# Mutating a minibinder against NADH dehydrogenase assembly factor 3

The target was NADH dehydrogenase [ubiquinone] 1 alpha subcomplex assembly factor 3, from Hexacorallia.

Target sequence: MAAVCARRLLFTNTRSLPLVYRRFSNIEKESPQTTVKFVTDNDEGGKEIPPYVTKYSTQGFRVKNVKVFGSVAIIPDNFFHWKVQRPEEISPESLSLFTLTDPPTEIVVVGTGEKIVRLSPKVYKYMKENRILLEVQDTKNAAATFNFMLEEGRLVGAALIPPLTIKD

Starting binder: QNFEDVKFVPLEFGLMEFPIPTDEKVIDKVAESYFRSFFKKGSPKGRELREALFKAFKENGADEELLERLLNQ

Predicted complex (target, then binder):
């Protein structure tokens, strides 16, 4: 019997529930306060919702039901603020977290913002040396690609920069 | 589902920012989640991350026995 999804096996021991990350934006005060609802392991057996990117803007992303201000890095179990604001800042160090995951990340989808931007050759070499496939796209397409691969149960990561503008 | 707004302090590691909760009700579970996500790499950088996480969680009130177990897996 061959049909056990590797991703499902790798996460069966994790009973985390998503935390809602809220950013308060009060226009009169413009006092954006960020509170974070953490993913916690919960014995109640609620369905775990994968960290899909459900919205994006020039300000950031919505991952599950959490708004993340700025750039975001995502793995199947968690997501974090990524301190990269522009594509030229992307370096091996900026992606090194994906080499530290267990189970190992198989592919990282990088969203370079409004338009696709090729990364430094050092970045491609670094990811290849760590046996991580690197897919570089504009952020709109990168978010969709990430969601698709995550839905398929792939061990996929995302590193997404908000687009400077949202123009069609 | 119970969603609670939780205060946190940021831990910066490389170009990532990890929110470390200060609420005793959730801090241990978040520690378990982070250590499970980033365990099982024999690299010096992986060890450095886990040590940074250990220090940050200990300073913010996580159970020290739990943290020692997580670090030494």
């Amino acid at each position: 019997m061959a049909a056990v999804c590797a991703r499902r096996l790798l996460f069966t021991n994790t009973r985390s529930l998503p935390l809602v990350y809220r950013r308060f934006s009060n226009i009169e005060k413009e006092s954006p306060q960020t509170t974070v609802k953490f993913v916690t392991d919960n014995d109640e057996g609620g369905k775990e919702i994968p960290p899909y990117v459900t919205k994006y803007s020039t300000q950031g992303f919505r991952v599950k039901n959490v708004k993340v201000f700025g750039s975001v890095a995502i793995i199947p179990d968690n997501f974090f603020h990524w301190k990269v604001q522009r594509p030229e800042e992307i370096s091996p160090e900026s992606l090194s977290l994906f080499t530290l995951t267990d189970p190992p990340t198989e592919i990282v989808v990088v969203g370079t913002g409004e338009k696709i931007v090729r990364l430094s050759p050092k970045v491609y070499k670094y990811m290849k040396e760590n046996r991580i496939l690197l897919e570089v796209q504009d952020t709109k397409n990168a978010a969709a690609t990430f969601n698709f691969m995550l839905e398929e149960g792939r061990l996929v990561g995302a590193a997404l920069i908000p687009p400077l503008t949202i123009k069609d | 589902q119970n969603f609670e707004d939780v205060k946190f302090v940021p831990l910066e590691f490389g170009l990532m920012e990890f929110p470390i909760p200060t609420d005793e009700k959730v801090i241990d579970k978040v520690a378990e989640s982070y250590f499970r996500s980033f365990f099982k790499k024999g690299s010096p950088k992986g060890r450095e991350l886990r040590e940074a996480l250990f220090k940050a969680f200990k300073e913010n009130g996580a159970d020290e026995e739990l943290l020692e177990r997580l670090l030494n897996q």

No experiments stand behind these structures or binding outcomes; all are computed predictions.

## The binder's strands and the loop beside target His81 and Lys83

Against the starting design, the first reference, P19L/K41Y was predicted to give a poorer binder. Binder Pro19, in the second strand, had rested on target Val36 and Phe38. Leu19 met target Tyr21 instead, and binder Val6, Phe8 and Pro21 also left Phe38 as the pose shifted. That lost hydrophobic packing may explain the drop, though K41Y could have contributed without any steady contact.

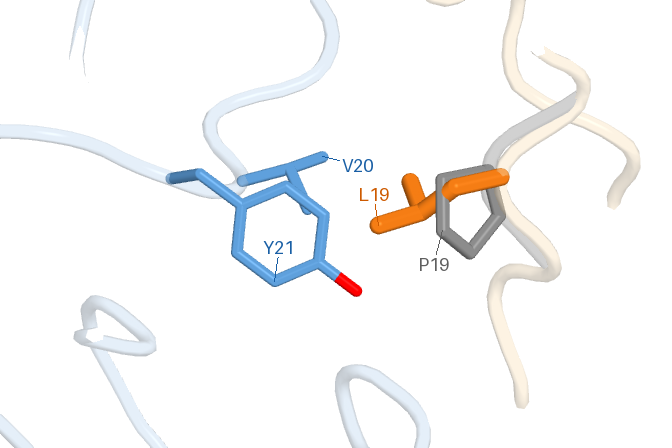
P19L near target Val20 and Tyr21, with the old side chain gray, the new one orange and target residues blue. In every panel, a dashed line is a polar contact in that particular model; the text follows the consensus of the predictions, so the two can differ.

With Q1R/E17Q in round 2, predicted binding stayed put. Binder position 1 had no lasting contact either way. Gln17 kept the backbone hydrogen bond and packing with target His81, suggesting that this loop position did not need a negative charge.

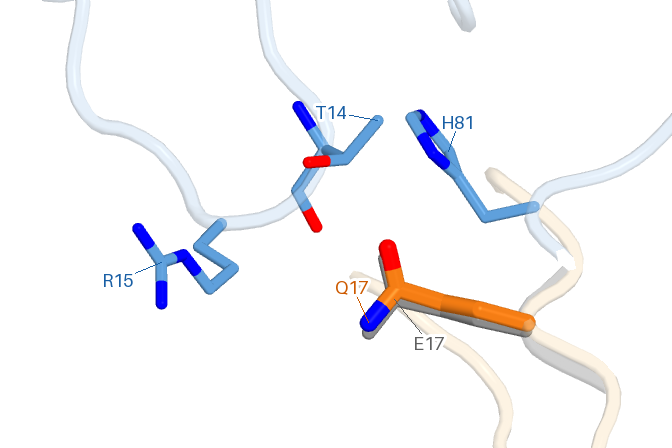
E17Q with target Thr14, Arg15 and His81.

The predicted effect of E4T/F8M in round 3 was neutral. Binder position 4 lost only a glancing contact with target Lys37. In the first strand, Met8 covered target Val36 and Phe38 as Phe8 had, one hydrophobic side chain apparently standing in for another.

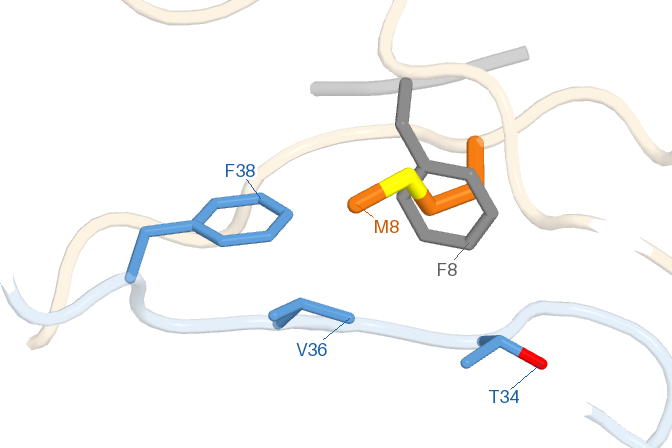
F8M with target Thr34, Val36 and Phe38.

Honestly, the L15H/E17Q mutant of round 4 looked like a wash in the prediction. Binder His15 lay against target Glu93 and Ser94, where leucine had touched Lys83 and Ser94, and Gln17 added target Leu10. Both backbone hydrogen bonds, to target Lys83 and His81, survived, which probably mattered more than the side chains.

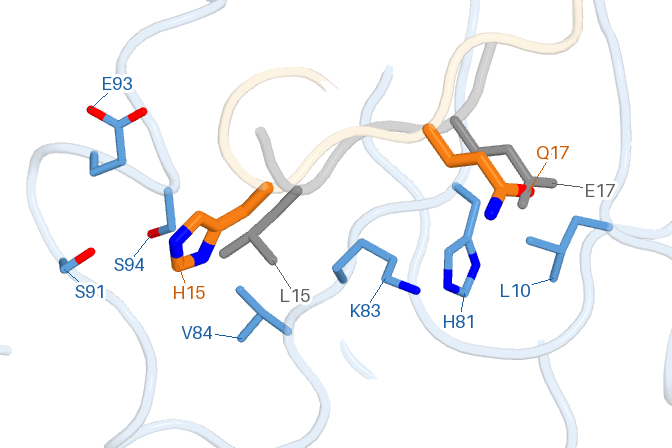
L15H/E17Q with target Leu10, His81, Lys83, Glu93 and Ser94.

In round 5, D5E/L15N kept modelled binding steady. Binder Glu5 gained a hydrogen bond to target Thr35, while Asn15 kept the backbone link to target Lys83 and bonded to the backbone of Ser94. Such bonds often just replace bonds to water, which may be why they bought nothing.

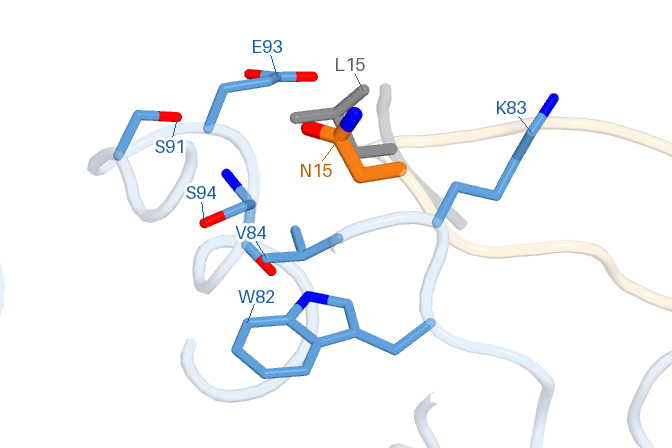
L15N with target Lys83, Glu93 and Ser94.

## The binder's outer loops and the helices near target Leu100

Against the reference, F8H/K40R in round 6 was predicted to leave binding unchanged. Binder His8 still sat on target Val36 and Phe38. Loop residue Lys40 had only brushed target Asp102, whereas Arg40 hydrogen-bonded to the target backbone at Thr99 and Thr101 and leaned on Pro104. The added contacts brought no evident benefit.

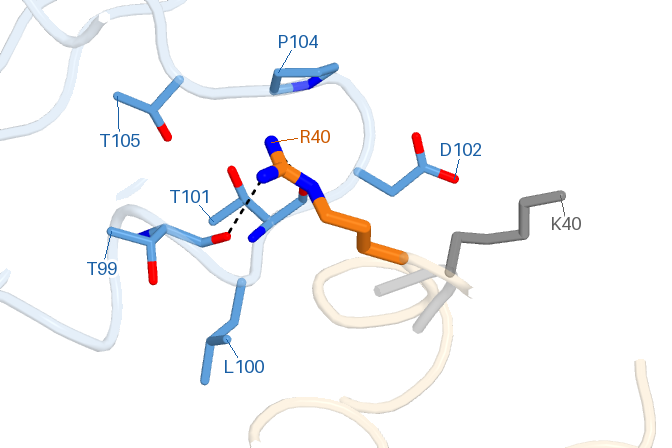
K40R with target Thr99, Thr101, Asp102 and Pro104.

When E12K/K41Y was made in round 7, predicted binding went down sharply. Binder Glu12 had formed a salt bridge with target Lys83; Lys12 held no contact, and binder Glu17 took over the bridge. Charge reversal near a lysine is a plausible cause. However, Tyr41, again without a steady partner, had now appeared in two weaker designs, so the blame could not be assigned.

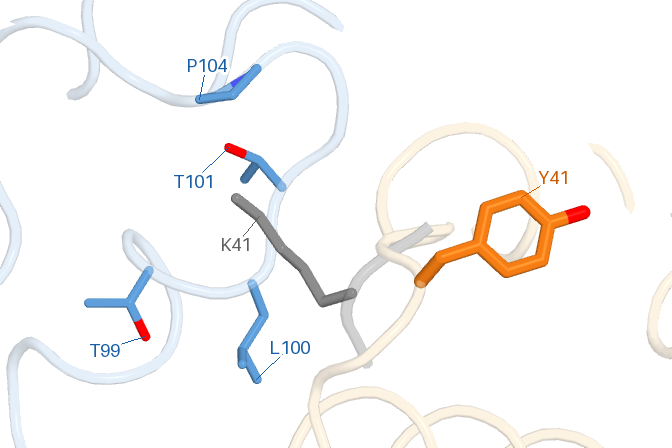
K41Y with target Thr99, Leu100, Thr101 and Pro104.

The computed effect of S37Q/K45F in round 8 was a large reduction in binding. In the binder's first helix, Gln37 traded serine's hydrogen bond to target Asn78 for contacts with Ile75 and the Pro76 backbone. In the second helix, Phe45 kept target Leu100 but lost lysine's contact with Ser96 and salt bridge to Glu93. Either lost polar pairing or added bulk could have been responsible.

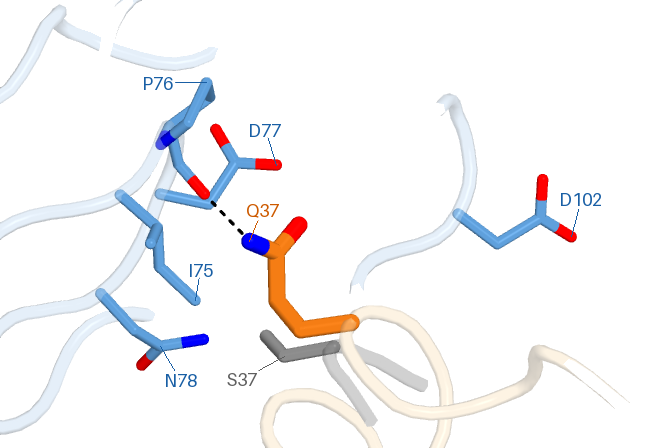
S37Q with target Ile75, Pro76, Asn78 and Asp102.

The E4S/G46V mutant of round 9 looked like an improvement in the prediction. Binder Gly46, in the second helix, had scarcely reached target Leu100, and valine supplied a hydrophobic side chain that packed against it. Ser4 only grazed target Tyr21, making G46V the likelier contributor, although it was never tested alone. The gain came despite losing the salt bridge between binder Lys45 and target Glu93. These were the first mutations carried forward, and this design became the reference.

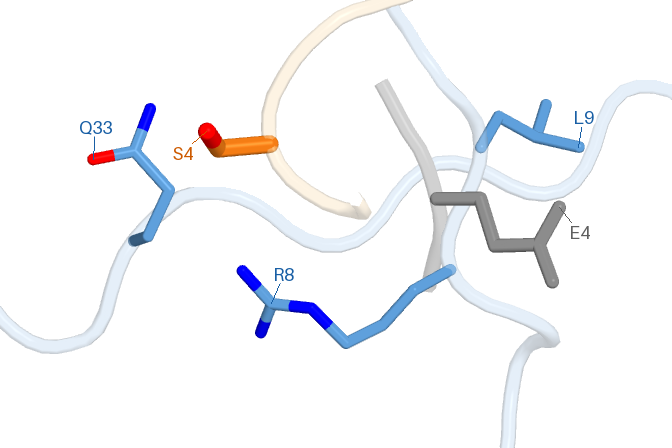
E4S with target Arg8, Leu9 and Gln33.

In round 10, F3L/P10V lowered predicted binding. Binder Phe3 had skimmed target Leu9 and Leu10, whereas Leu3 settled on target Lys37, and binder Val10 faintly touched target Phe11. These contacts did not explain the loss; removing proline may have loosened the loop.

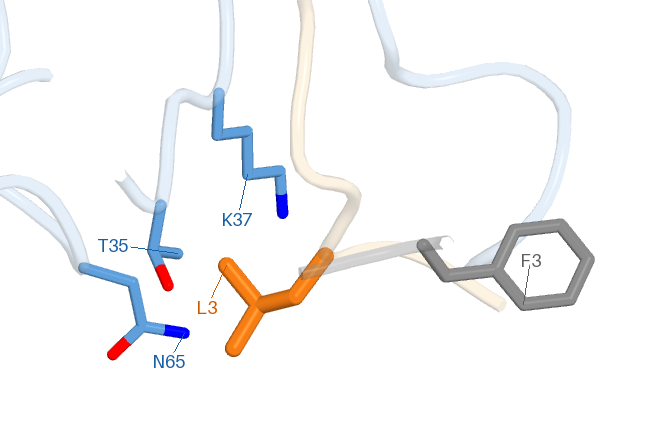
F3L with target Thr35, Lys37 and Asn65.

## The surface around target Phe80

Against the reference, E17K/F18Q in round 11 was predicted to give a far poorer binder. Binder Glu17 had paired with the backbone of target His81, and Phe18 had covered target Phe80 and Leu97. Neither replacement held a contact, and the binder adopted a different pose. Polar glutamine probably suited that hydrophobic patch badly, and lysine near target Lys83 may have added to the cost.

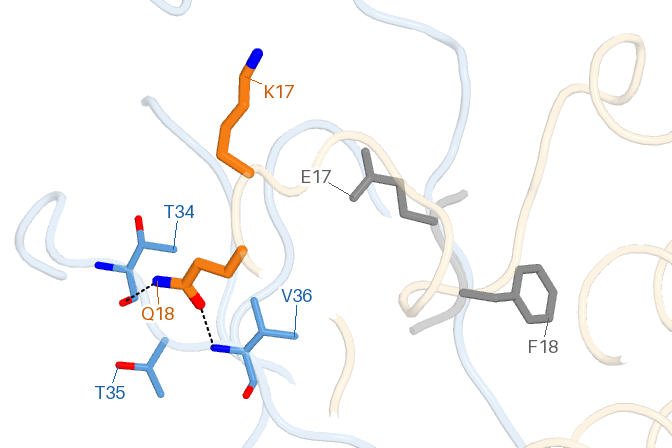
E17K/F18Q with target Thr34, Thr35 and Val36.

With M16F/F18P in round 12, predicted binding went up. Binder Met16 had touched target Ala73, Trp82 and Leu97; Phe16 kept these and added Phe80 and Ser94, while the smaller Pro18 stayed on Phe80. The aromatic ring may have filled the site better while proline stiffened the loop, but their effects were not separated.

As the pose shifted, binder Val6 and Phe8 gained target Val66, with Phe8 also reaching Val68. The salt bridge from binder Glu12 to target Lys83 disappeared, so it was apparently dispensable here. Both mutations joined E4S/G46V in the reference.

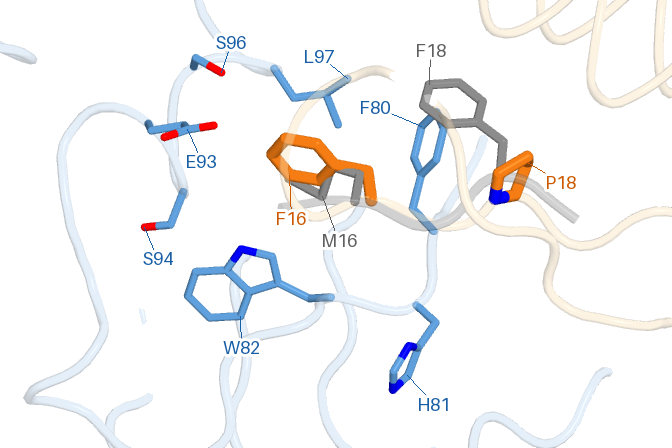
M16F/F18P with target Phe80, Trp82, Ser94 and Leu97.

The modelled effect of V26N/Y34N in round 13 was a reduction in binding. Binder Tyr34, in the first helix, had lain across target Asn78, Phe79 and Phe80 and hydrogen-bonded to the Phe79 backbone. The shorter Asn34 hardly reached that surface. Binder position 26 had no stable contact before or after, so losing the tyrosine was the likelier cause.

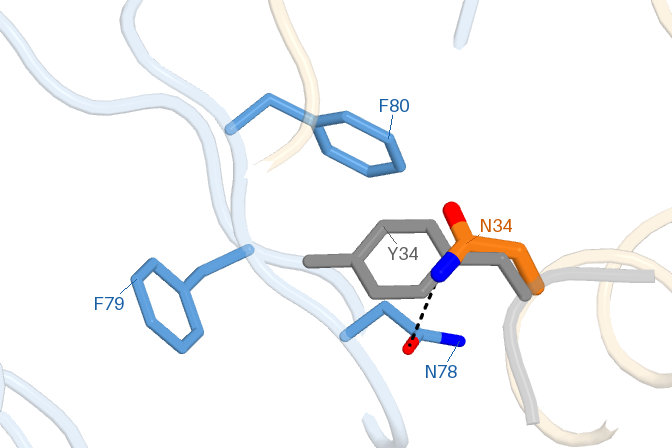
Y34N with target Asn78, Phe79 and Phe80.

Honestly, the F16R/E17L mutant of round 14 looked like a big step backward in predicted binding. Binder Arg16 left the hydrophobic site that phenylalanine had occupied and took over the backbone bond to target His81. The loop slipped by a residue: binder Gly14 now paired with target Lys83, and Leu15 and Leu17 moved onto target Phe80. The cost of burying a charge could explain this rearrangement, which also pulled the binder's first strand off target Val66.

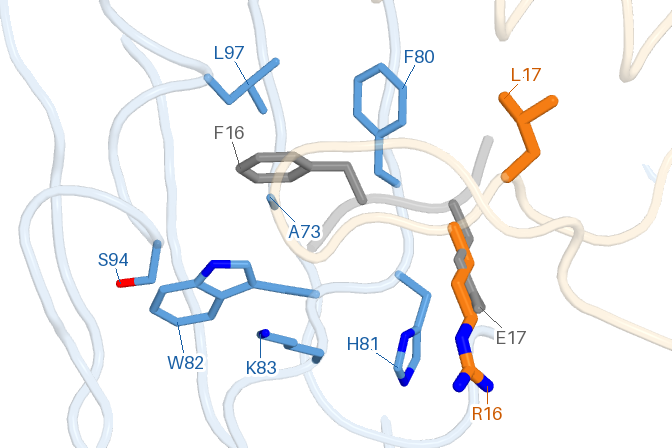
F16R/E17L with target Ala73, Phe80, His81, Trp82 and Leu97.

## The polar rim at target Asn78 and Lys83

In round 15, G14R/S37H lowered computed binding. Binder Arg14 merely brushed target Lys83. His37 gained hydrogen bonds to target Asp77 and the Asp102 backbone but lost serine's bond to Asn78. Glutamine had lost the same bond in round 8, hinting that small serine fitted best, though replacing a flexible loop glycine could also have hurt.

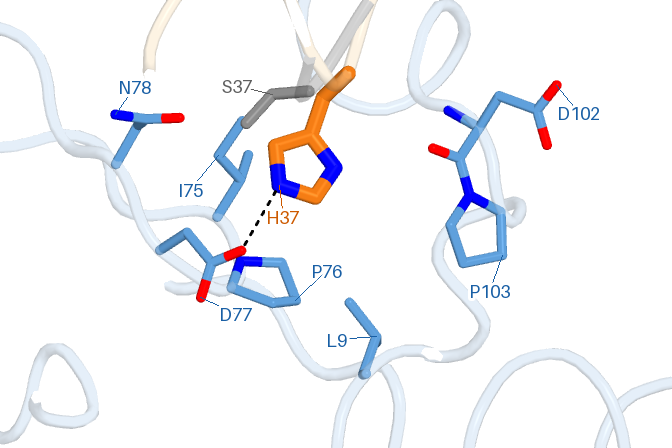
S37H with target Ile75, Asp77, Asn78 and Asp102.

Against the reference, G14N/L15Y in round 16 was predicted to leave binding about the same. Binder Asn14 found no steady partner. Tyr15 kept the backbone bond to target Lys83 and spread over Val84, Glu93 and Ser94, while binder Phe16 lost touch with Ser94. The larger ring seemed tolerated without adding anything overall.

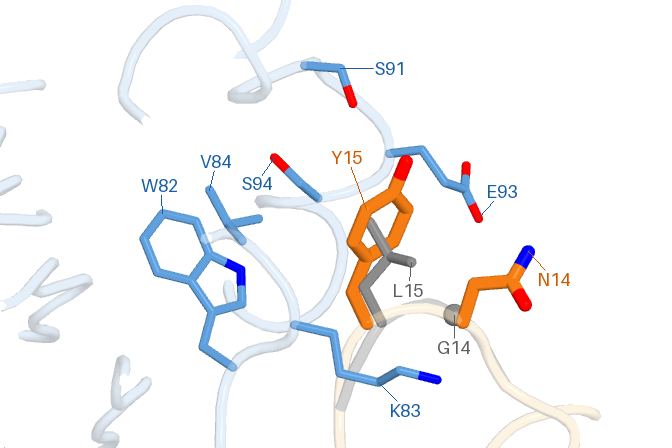
G14N/L15Y with target Lys83, Val84, Glu93 and Ser94.

When L15V/E17R was made in round 17, predicted binding stayed put. Binder Val15 reproduced leucine's contacts, and Arg17 kept the backbone bond to target His81 despite placing a like charge near Lys83. A new salt bridge between binder Lys29 and target Asp43 may have offset any repulsion.

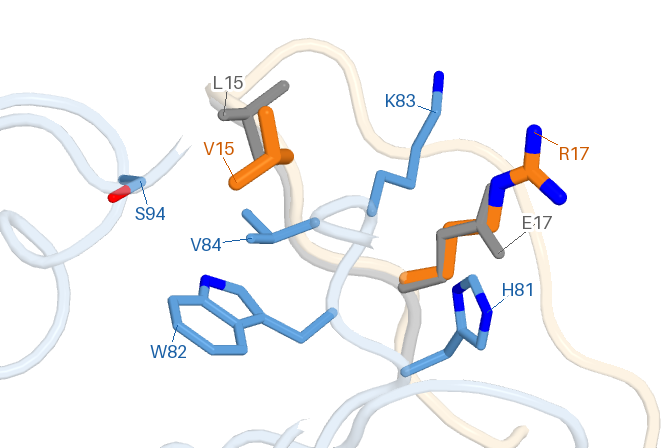
L15V/E17R with target His81, Lys83 and Ser94.

## What this target wants at the interface

The best design came from round 12 and carried E4S/G46V/M16F/F18P. It was predicted to bind far better than the start, with a confidently modelled interface.

Final binder: QNFSDVKFVPLEFGLFEPPIPTDEKVIDKVAESYFRSFFKKGSPKVRELREALFKAFKENGADEELLERLLNQ

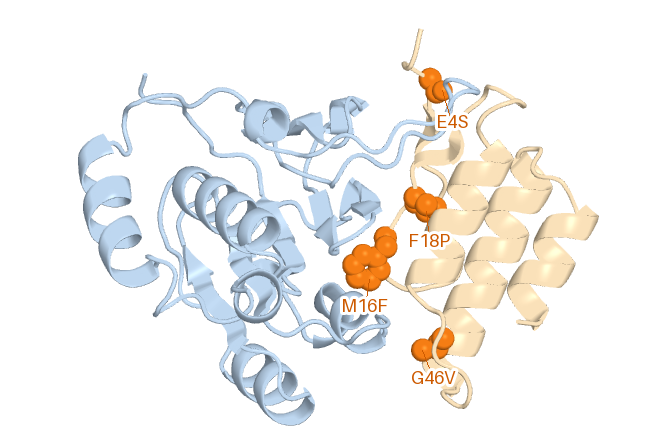
The final complex, with the target pale blue, the binder pale orange and side chains that differ from the start as orange spheres.

The predictions favored hydrophobic coverage of target Phe80, Trp82, Leu97 and Leu100. On the binder, that meant aromatic Phe16 together with compact Pro18, Tyr34 for both its ring and its hydrogen bond, and Val46 against target Leu100. Binder Phe38, never mutated, spanned much of the same patch, while Val6 and Phe8 extended the interface to target Val66.

They also favored keeping the backbone of binder positions 15 and 17 paired with target Lys83 and His81. Side chains there could vary widely while the pairing held. A small hydrogen-bonding residue at binder position 37, facing target Asn78, appeared preferable to longer ones, whereas extra peripheral hydrogen bonds brought no clear gain.

The changes to avoid, on these predictions, were a charge at binder position 16, a polar residue at 18, a short side chain at 34 and bulk at 37. Designs carrying Leu19, Lys12, Tyr41, Phe45 or F3L/P10V also fared worse. Every mutation came with a partner, so each single-position preference remains an inference.